The target is the ribonuclease P/MRP protein subunit from Babesia, possibly a single domain of it.

Target sequence: MGRRKNRWVLAKVNLQDQTQEAAASARIFTREAFDTEITRICDVLFGSIGGGYVADATNVVLVNETESLVLLQTKRCFLPKVICVLRCLERVQKVPVTVDVLHIGGTLHQCKKLLFSKLLRTLSQLQALTLGQSAPKPAFTHKTLEAIKEVEKLRNPTT

Starting antibody Fv (H: heavy chain, L: light chain, each numbered sequentially; unprefixed residues are the target's): VH: QVQLQESGPGLVKPSETLSLTCTVSGGLMSLALWSWIRQPPGKGLEWIGYILFSEYIQYNPSLKSRVTISVDTAKNQFSLNLNSVTAADTAVYYCARSPLLLDPDELLPDDFHVWGQGTPVTVSS VL: DIVMTQSPLSLPVTPGEPASMSCRSSQSLVSGNVPSGYDWYLQKPGQSPQLLIYLVSNRASGVSDRFSGSGSGTNFTLKISRVEAEDVGVYYCMQRNFDLFTFGPGTKVDIK

A model of the two together, with the target as the first chain:
Amino acid sequence: MGRRKNRWVLAKVNLQDQTQEAAASARIFTREAFDTEITRICDVLFGSIGGGYVADATNVVLVNETESLVLLQTKRCFLPKVICVLRCLERVQKVPVTVDVLHIGGTLHQCKKLLFSKLLRTLSQLQALTLGQSAPKPAFTHKTLEAIKEVEKLRNPTT
Amino acid sequence: QVQLQESGPGLVKPSETLSLTCTVSGGLMSLALWSWIRQPPGKGLEWIGYILFSEYIQYNPSLKSRVTISVDTAKNQFSLNLNSVTAADTAVYYCARSPLLLDPDELLPDDFHVWGQGTPVTVSS
Amino acid sequence: DIVMTQSPLSLPVTPGEPASMSCRSSQSLVSGNVPSGYDWYLQKPGQSPQLLIYLVSNRASGVSDRFSGSGSGTNFTLKISRVEAEDVGVYYCMQRNFDLFTFGPGTKVDIK
């Protein structure tokens, strides 16, 4: 393999409005919702032609509601523009958000390692809350396990 | 139904590398903690480490500098390398599968708690 | 580092009578990691360890209801309501703490 041509961007997306319900959170944490908003901002910032190239090269690879995470893959040449798009991302499905970029890297391997570490720590903390008792389990235990399974399935593009 | 079998040399010279392989049969390797554990003669069990995926491996801190665990999914195997062995590394070595999540409502514990038969390894001149 | 202790280390028993053993975790958690699981294993003579109890009190599939686990915090107990000859072996507790596993030293159960 030659030089790394792909860039992977891991971001945390926080809801600004604390009155949002769980159903609203599940609605905005979808690939379609983020792809729509990223494409719209690309068009606004770079015009229909330039923005079209950036949007077409940028993939929403993973959206995880439990950790409020989004993983993007884009071409190296478009990374600065994608960072600008993320800095302009103030709403998803008309819900106000803030975006924190957590990691930028050239390998999926490093992103998967970071995601597993975050999810495993969350899972361990959720299990610890119920250890040795009959109290109801925390709501996110099942979602966290499903997120781990989803992260495992991530693969490099087939080229 | 899943079965684990350790394989490797039973005798290793001091300062050399101990290499073991665990072969998984009766099913493909799935989402689980694929572990190595050892038991010195007349002593208790010691966890060496596990591999979840090639991107996530954890080791016992006391062994971390000398141990490497790896997986070969095409062969349905995972392996242990322990460098610079001494007589203190003489033990029975087990591979095992443990569940990632312990949840009485969702896990079938006997499906996820499987141990190999163990393989004795002696470190001597 | 997590230090696990078990008491007693040797437990002579009489068939038909109850038996009890304990496990204690003595740890200083620096980074906020907390225990997420406690399990009990039986290693019969000449065999690999087998799971008896997981998550403190849940019996594994096929394990007799003579076995029960209990406890909270750092103190955990395994009880056998009526000991049988086949219960001979070494009983290990194990703690899960985030991404680390730690075994206790074992309680050796022998028929008197």

All structures and binding effects here are computed predictions that experiments would have to confirm.

What does H:Y56F/L:V56I/L:F98P do to the starting design?

Result: By the model, the variant is much less likely to bind, and the start remains the baseline. Originally, H:Y56 in CDR-H2 lies against target F116, S117 and L120, and L:V56 meets L131. L:F98 contacts L120 and R121 while its backbone hydrogen-bonds to S124. The variant has no reliable placement, so the responsible replacement cannot be identified.

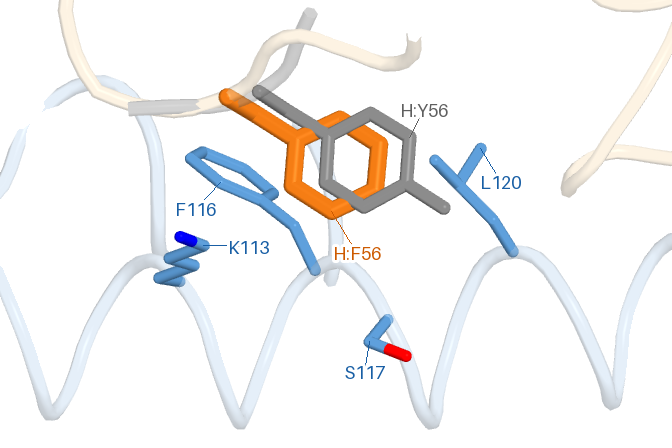
H:Y56F beside target K113, F116, S117 and L120, with the old side chain gray, the new one orange and target residues blue. Only one of the repeated predictions is pictured each time, with dashes for its possible hydrogen bonds; the text counts only contacts that most of the models share.

How does H:L31A/H:L100I/H:L101M fare?

Result: It is less likely to bind, by the model, and is dropped. The shorter H:A31 keeps target K149 but loses I148. In CDR-H3, H:I100 keeps I148 but trades L120 and L123 for L145, while H:M101 retains the leucine's partners. H:E106 also loses its hydrogen bond to target H142. Thinner hydrophobic packing may explain the decline.

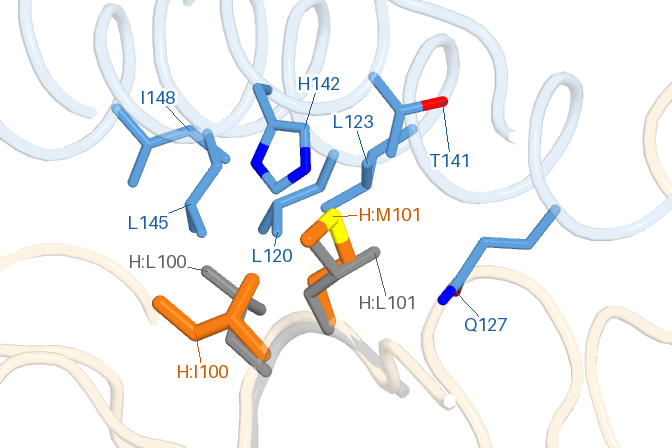
H:L101M and H:L100I among target L120, L123, Q127, L145 and I148.

What comes of H:L100F/H:L101H/L:G37K?

Result: The model finds binding far less likely, and the baseline stands. The two leucines covered a largely nonpolar patch including target L120, L123, L145 and I148, and L:G37 only grazed L131. No dependable pose emerges. A bulky ring at H:100 or a polar one at H:101 might suit that patch poorly, but the lysine could also be responsible.

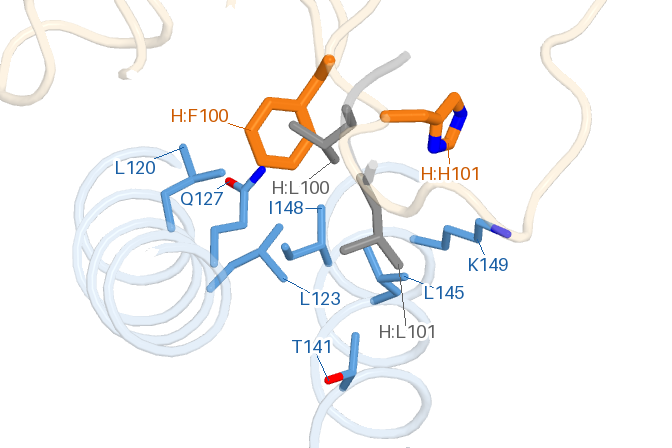
H:L100F and H:L101H near target L120, L123, L145 and I148.

What happens with H:Y56T/L:S36I?

Result: Predicted binding becomes much less likely, so neither replacement is kept. Threonine lacks the broad ring that covered target F116, S117 and L120, and isoleucine adds nonpolar bulk where L:S36 met S124. Either could matter, but the model cannot place this variant with confidence.

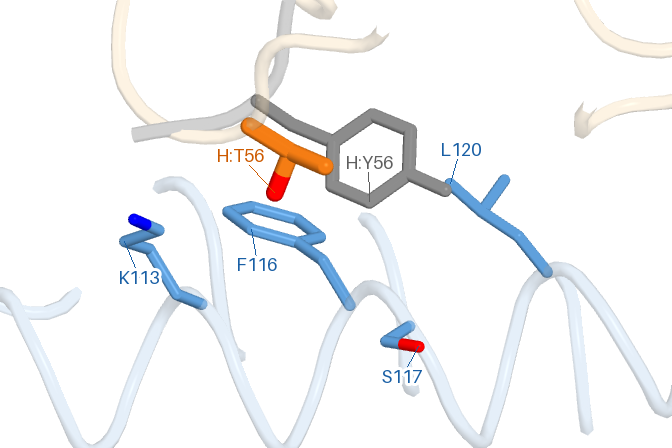
H:Y56T beside target F116, S117 and L120.

Where does H:L101F/L:N33G lead?

Result: This design is more likely to bind, by the model, and becomes the baseline. H:F101 keeps target L123, Q127 and T141 and reaches L126 instead of L145. L:G33 gives up the asparagine's hydrogen bond to R121, and the bond from H:E106 to H142 disappears too. The ring's fit on nonpolar surface may outweigh those losses, although the glycine could contribute by changing CDR-L1's shape.

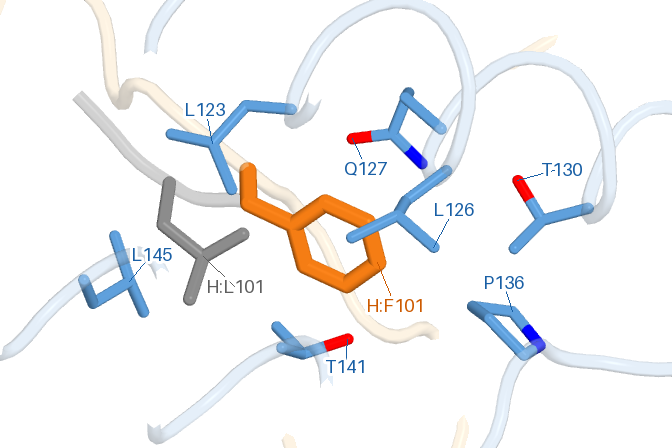
H:L101F among target L123, L126, Q127, T141 and L145.

What is the effect of H:Y56V/L:P35K?

Result: The modelled chance of binding falls sharply, and the baseline is unchanged. Valine offers less surface to target F116, S117 and L120 than tyrosine did. Lysine replaces a loop-stiffening proline that brushed A128 and L131. With no trustworthy pose, these effects cannot be separated.

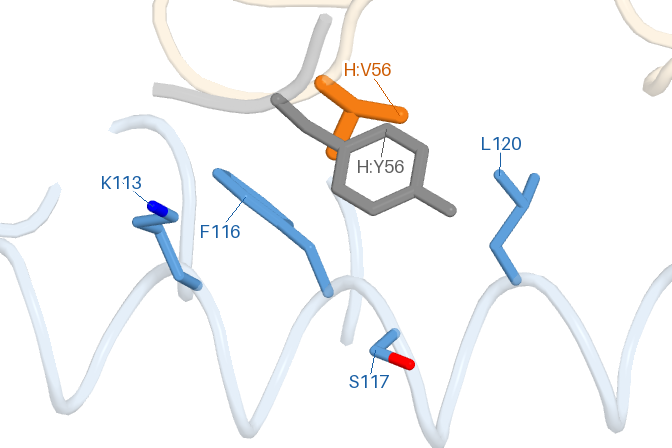
H:Y56V beside target F116, S117 and L120.

How about H:L100R/H:F101Y/L:S36N?

Result: By the model, this variant is far less likely to bind, and it is set aside. Arginine brings a charge where leucine met target L120 and L123, and tyrosine adds a hydroxyl to the ring beside L123 and L126. Asparagine enlarges a serine that touched S124 and Q127. Burying polar groups could be costly, but no reliable structure is available to check this.

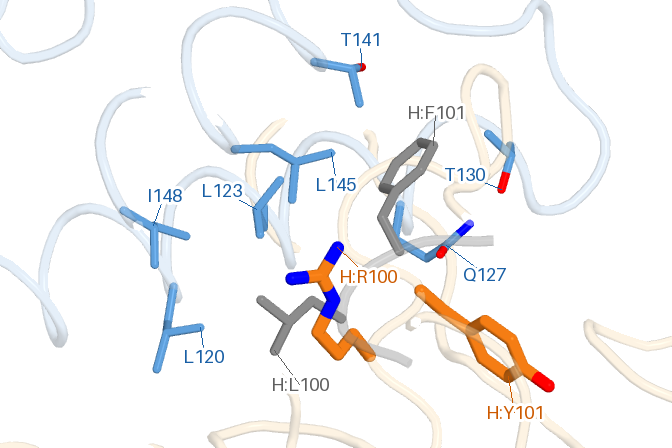
H:F101Y and H:L100R laid onto the earlier design's pose, near target L120, L123, Q127 and T141.

What follows from H:F101V/L:G37P?

Result: Binding is much less likely in the model, so the baseline holds. H:V101 retains target L123 and T141 and picks up L145, but loses L126 and Q127. L:P37 skims S124 and Q127 instead of L131. Elsewhere, L:S36 and L:L55 lose Q127 and L:F98 loses L120. New contacts from H:L100 to I148 and L:V34 to A128 apparently do not compensate for looser packing around Q127.

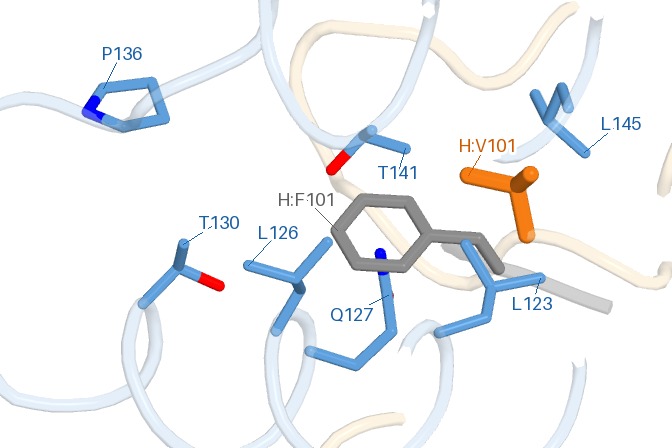
H:F101V among target L123, L126, Q127, T141 and L145.

What does the model make of H:L31I/H:L100V/H:L102P?

Result: It rates the variant far less likely to bind, and nothing carries forward. H:L31 rested on target I148 and K149, H:L100 on L120 and L123, and the backbone of H:L102 hydrogen-bonded to Q127. Proline lacks a backbone NH and could disturb that bond, while the other replacements branch closer to the backbone. Without a credible pose, these explanations remain guesses.

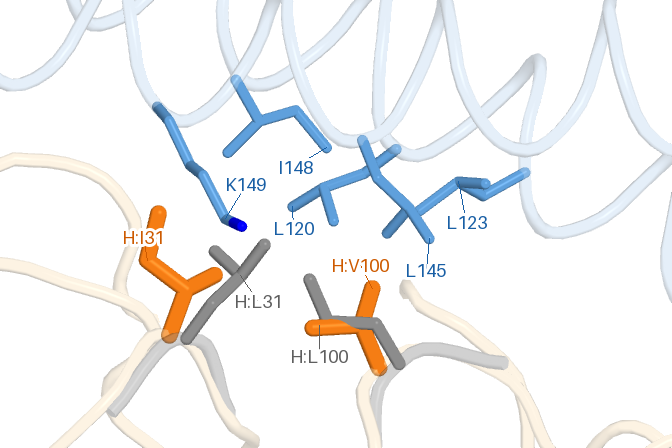
H:L31I and H:L100V laid onto the earlier design's pose, near target L120, L123, I148 and K149.

What happens with H:S30D/L:D99E?

Result: The pair makes binding more likely, by the model, giving a new baseline. H:30 has no stable target contact before or after. In CDR-L3, the longer L:E99 just reaches target R121, which aspartate did not steadily touch. Charge attraction may help, but so faint a contact does not fully explain the gain.

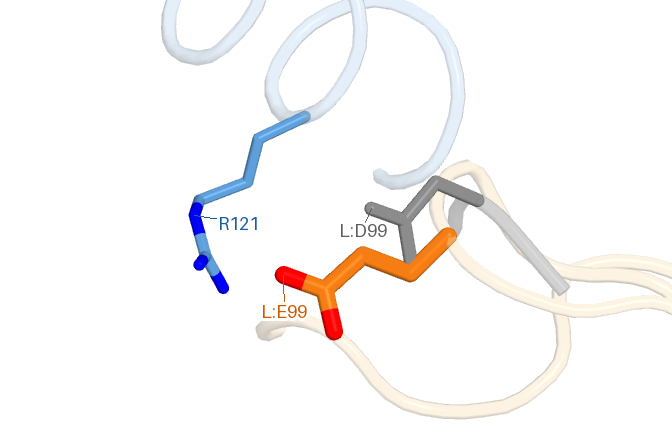
L:D99E beside target R121.

How does L:G33E/L:S36Q/L:F98W compare?

Result: The variant is predicted to be much less likely to bind and is not kept. L:E33 loses glycine's faint contact with target Q125, and L:Q36 keeps S124 but loses Q127. L:W98 retains R121 and S124 but exchanges L120 for S117, while H:L31 loses I148. The larger side chains may displace useful nonpolar packing.

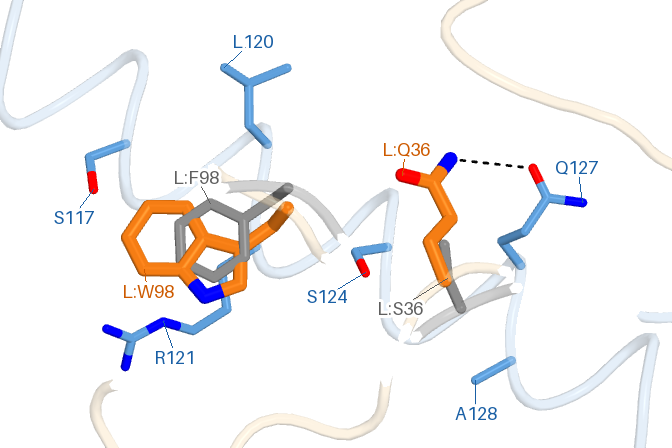
L:F98W and L:S36Q near target S117, L120, R121, S124 and Q127.

What comes of H:L102V/L:G37F/L:N58R?

Result: By the model, this design is more likely to bind, and it takes over as the baseline. Where glycine only grazed target L131, L:F37 spreads across S124, Q127, A128 and L131. L:R58 hydrogen-bonds to the backbone of T130, whereas asparagine had no steady partner. H:V102 preserves the backbone bond to Q127. H:F101 and H:P104 also gain T130, and L:P35 settles against A128. Fuller coverage of this helix plausibly explains the gain, though no replacement is tested alone.

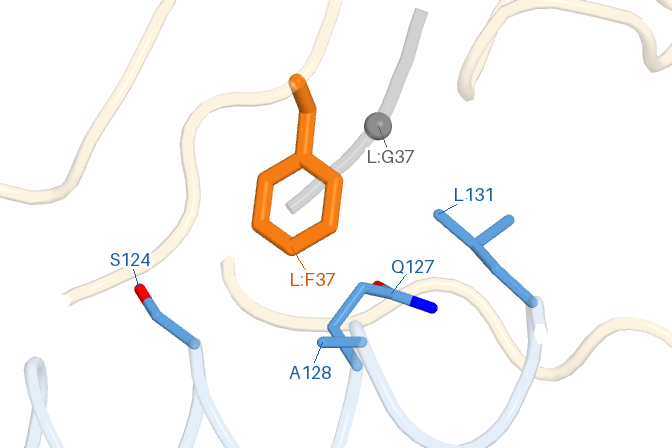
L:G37F beside target S124, Q127, A128 and L131.

What is the effect of L:V30F/L:F98P?

Result: The variant is about as likely to bind, by the model, so the baseline stays. L:30 has no steady target contact either way. L:P98 keeps target L120 and exchanges R121 for S124, while L:E99 forms a salt bridge with R121. H:F53 gains I148 and H:E55 loses target H109. These shifts may roughly cancel.

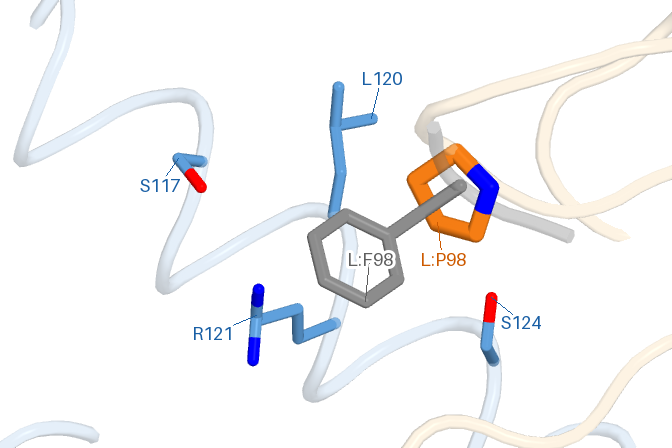
L:F98P near target S117, L120, R121 and S124.

Where does H:E106K/L:A60V/L:F98P lead?

Result: The modelled likelihood of binding is essentially unchanged, and the baseline is retained. Neither H:106 nor L:60 steadily touches the target before or after. L:P98 again keeps L120 and swaps R121 for S124, with L:E99 bridging to R121. H:Y56 gains K113, while H:E55 loses F116 and H:F101 loses T130. Proline thus seems tolerated here, which suggests, on a different baseline, that it was not the sole problem in the first trial.

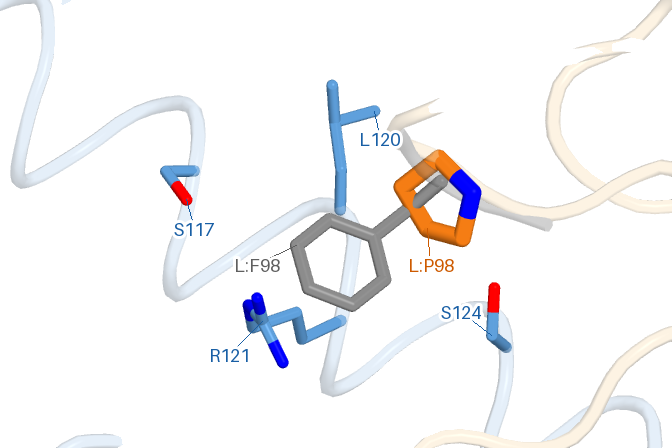
L:F98P with target S117, L120, R121 and S124.

How does H:L31K/H:Y56M fare?

Result: The model makes it far less likely to bind, and the baseline remains. Lysine puts a positive charge where leucine met target I148 and K149, and methionine removes the ring from F116, S117 and L120. Repulsion or lost packing is plausible, but no reliable pose shows either.

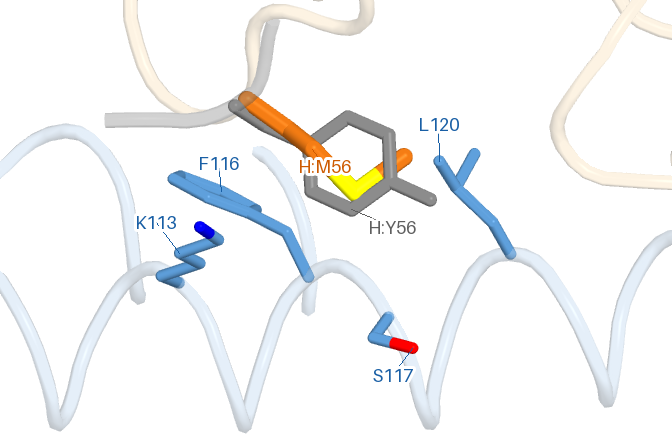
H:Y56M laid onto the earlier design's pose, beside target F116, S117 and L120.

Which design is best overall?

It carries H:S30D/H:L101F/H:L102V/L:N33G/L:G37F/L:N58R/L:D99E. By the model, it is much more likely to bind than the start, and its interface is predicted with confidence.

Final sequences: VH: QVQLQESGPGLVKPSETLSLTCTVSGGLMDLALWSWIRQPPGKGLEWIGYILFSEYIQYNPSLKSRVTISVDTAKNQFSLNLNSVTAADTAVYYCARSPLFVDPDELLPDDFHVWGQGTPVTVSS VL: DIVMTQSPLSLPVTPGEPASMSCRSSQSLVSGGVPSFYDWYLQKPGQSPQLLIYLVSRRASGVSDRFSGSGSGTNFTLKISRVEAEDVGVYYCMQRNFELFTFGPGTKVDIK

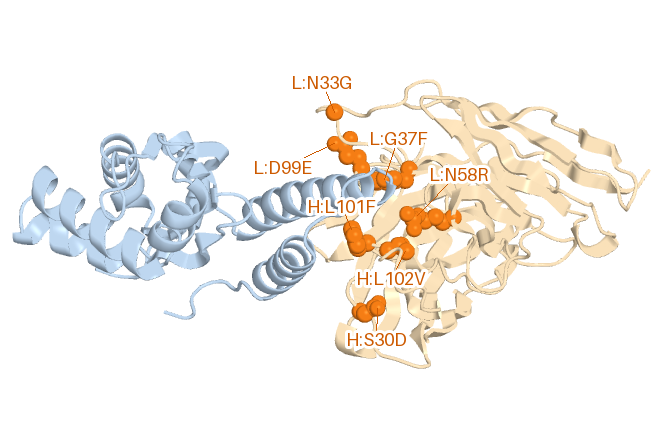
The whole final complex, with the target pale blue, the binder pale orange and side chains that differ from the start as orange spheres.

What does this target want from a binder?

The predictions favor broad nonpolar coverage of its helices. Leucine at H:100 meets target L120, L123 and L145, phenylalanine at H:101 meets L123 and L126, and leucine at H:31 meets I148 and K149. H:L52, H:F53 and H:Y56 surround F116. On the light chain, an aromatic ring at L:37 covers S124, Q127, A128 and L131, and either phenylalanine or proline at L:98 reaches L120.

The favored polar contacts are the salt bridge from H:E55 to K112 and the hydrogen bonds from the H:102 backbone to Q127, the L:G32 backbone to R121, and L:R58 to the T130 backbone. Glutamate at L:99, near R121, may also help.

The predictions argue against replacing H:Y56, H:L31 or H:L100, putting small or polar side chains at H:101, enlarging L:S36, and introducing proline at H:102 or L:37. Each of these came with other replacements, so they are cautions rather than isolated effects.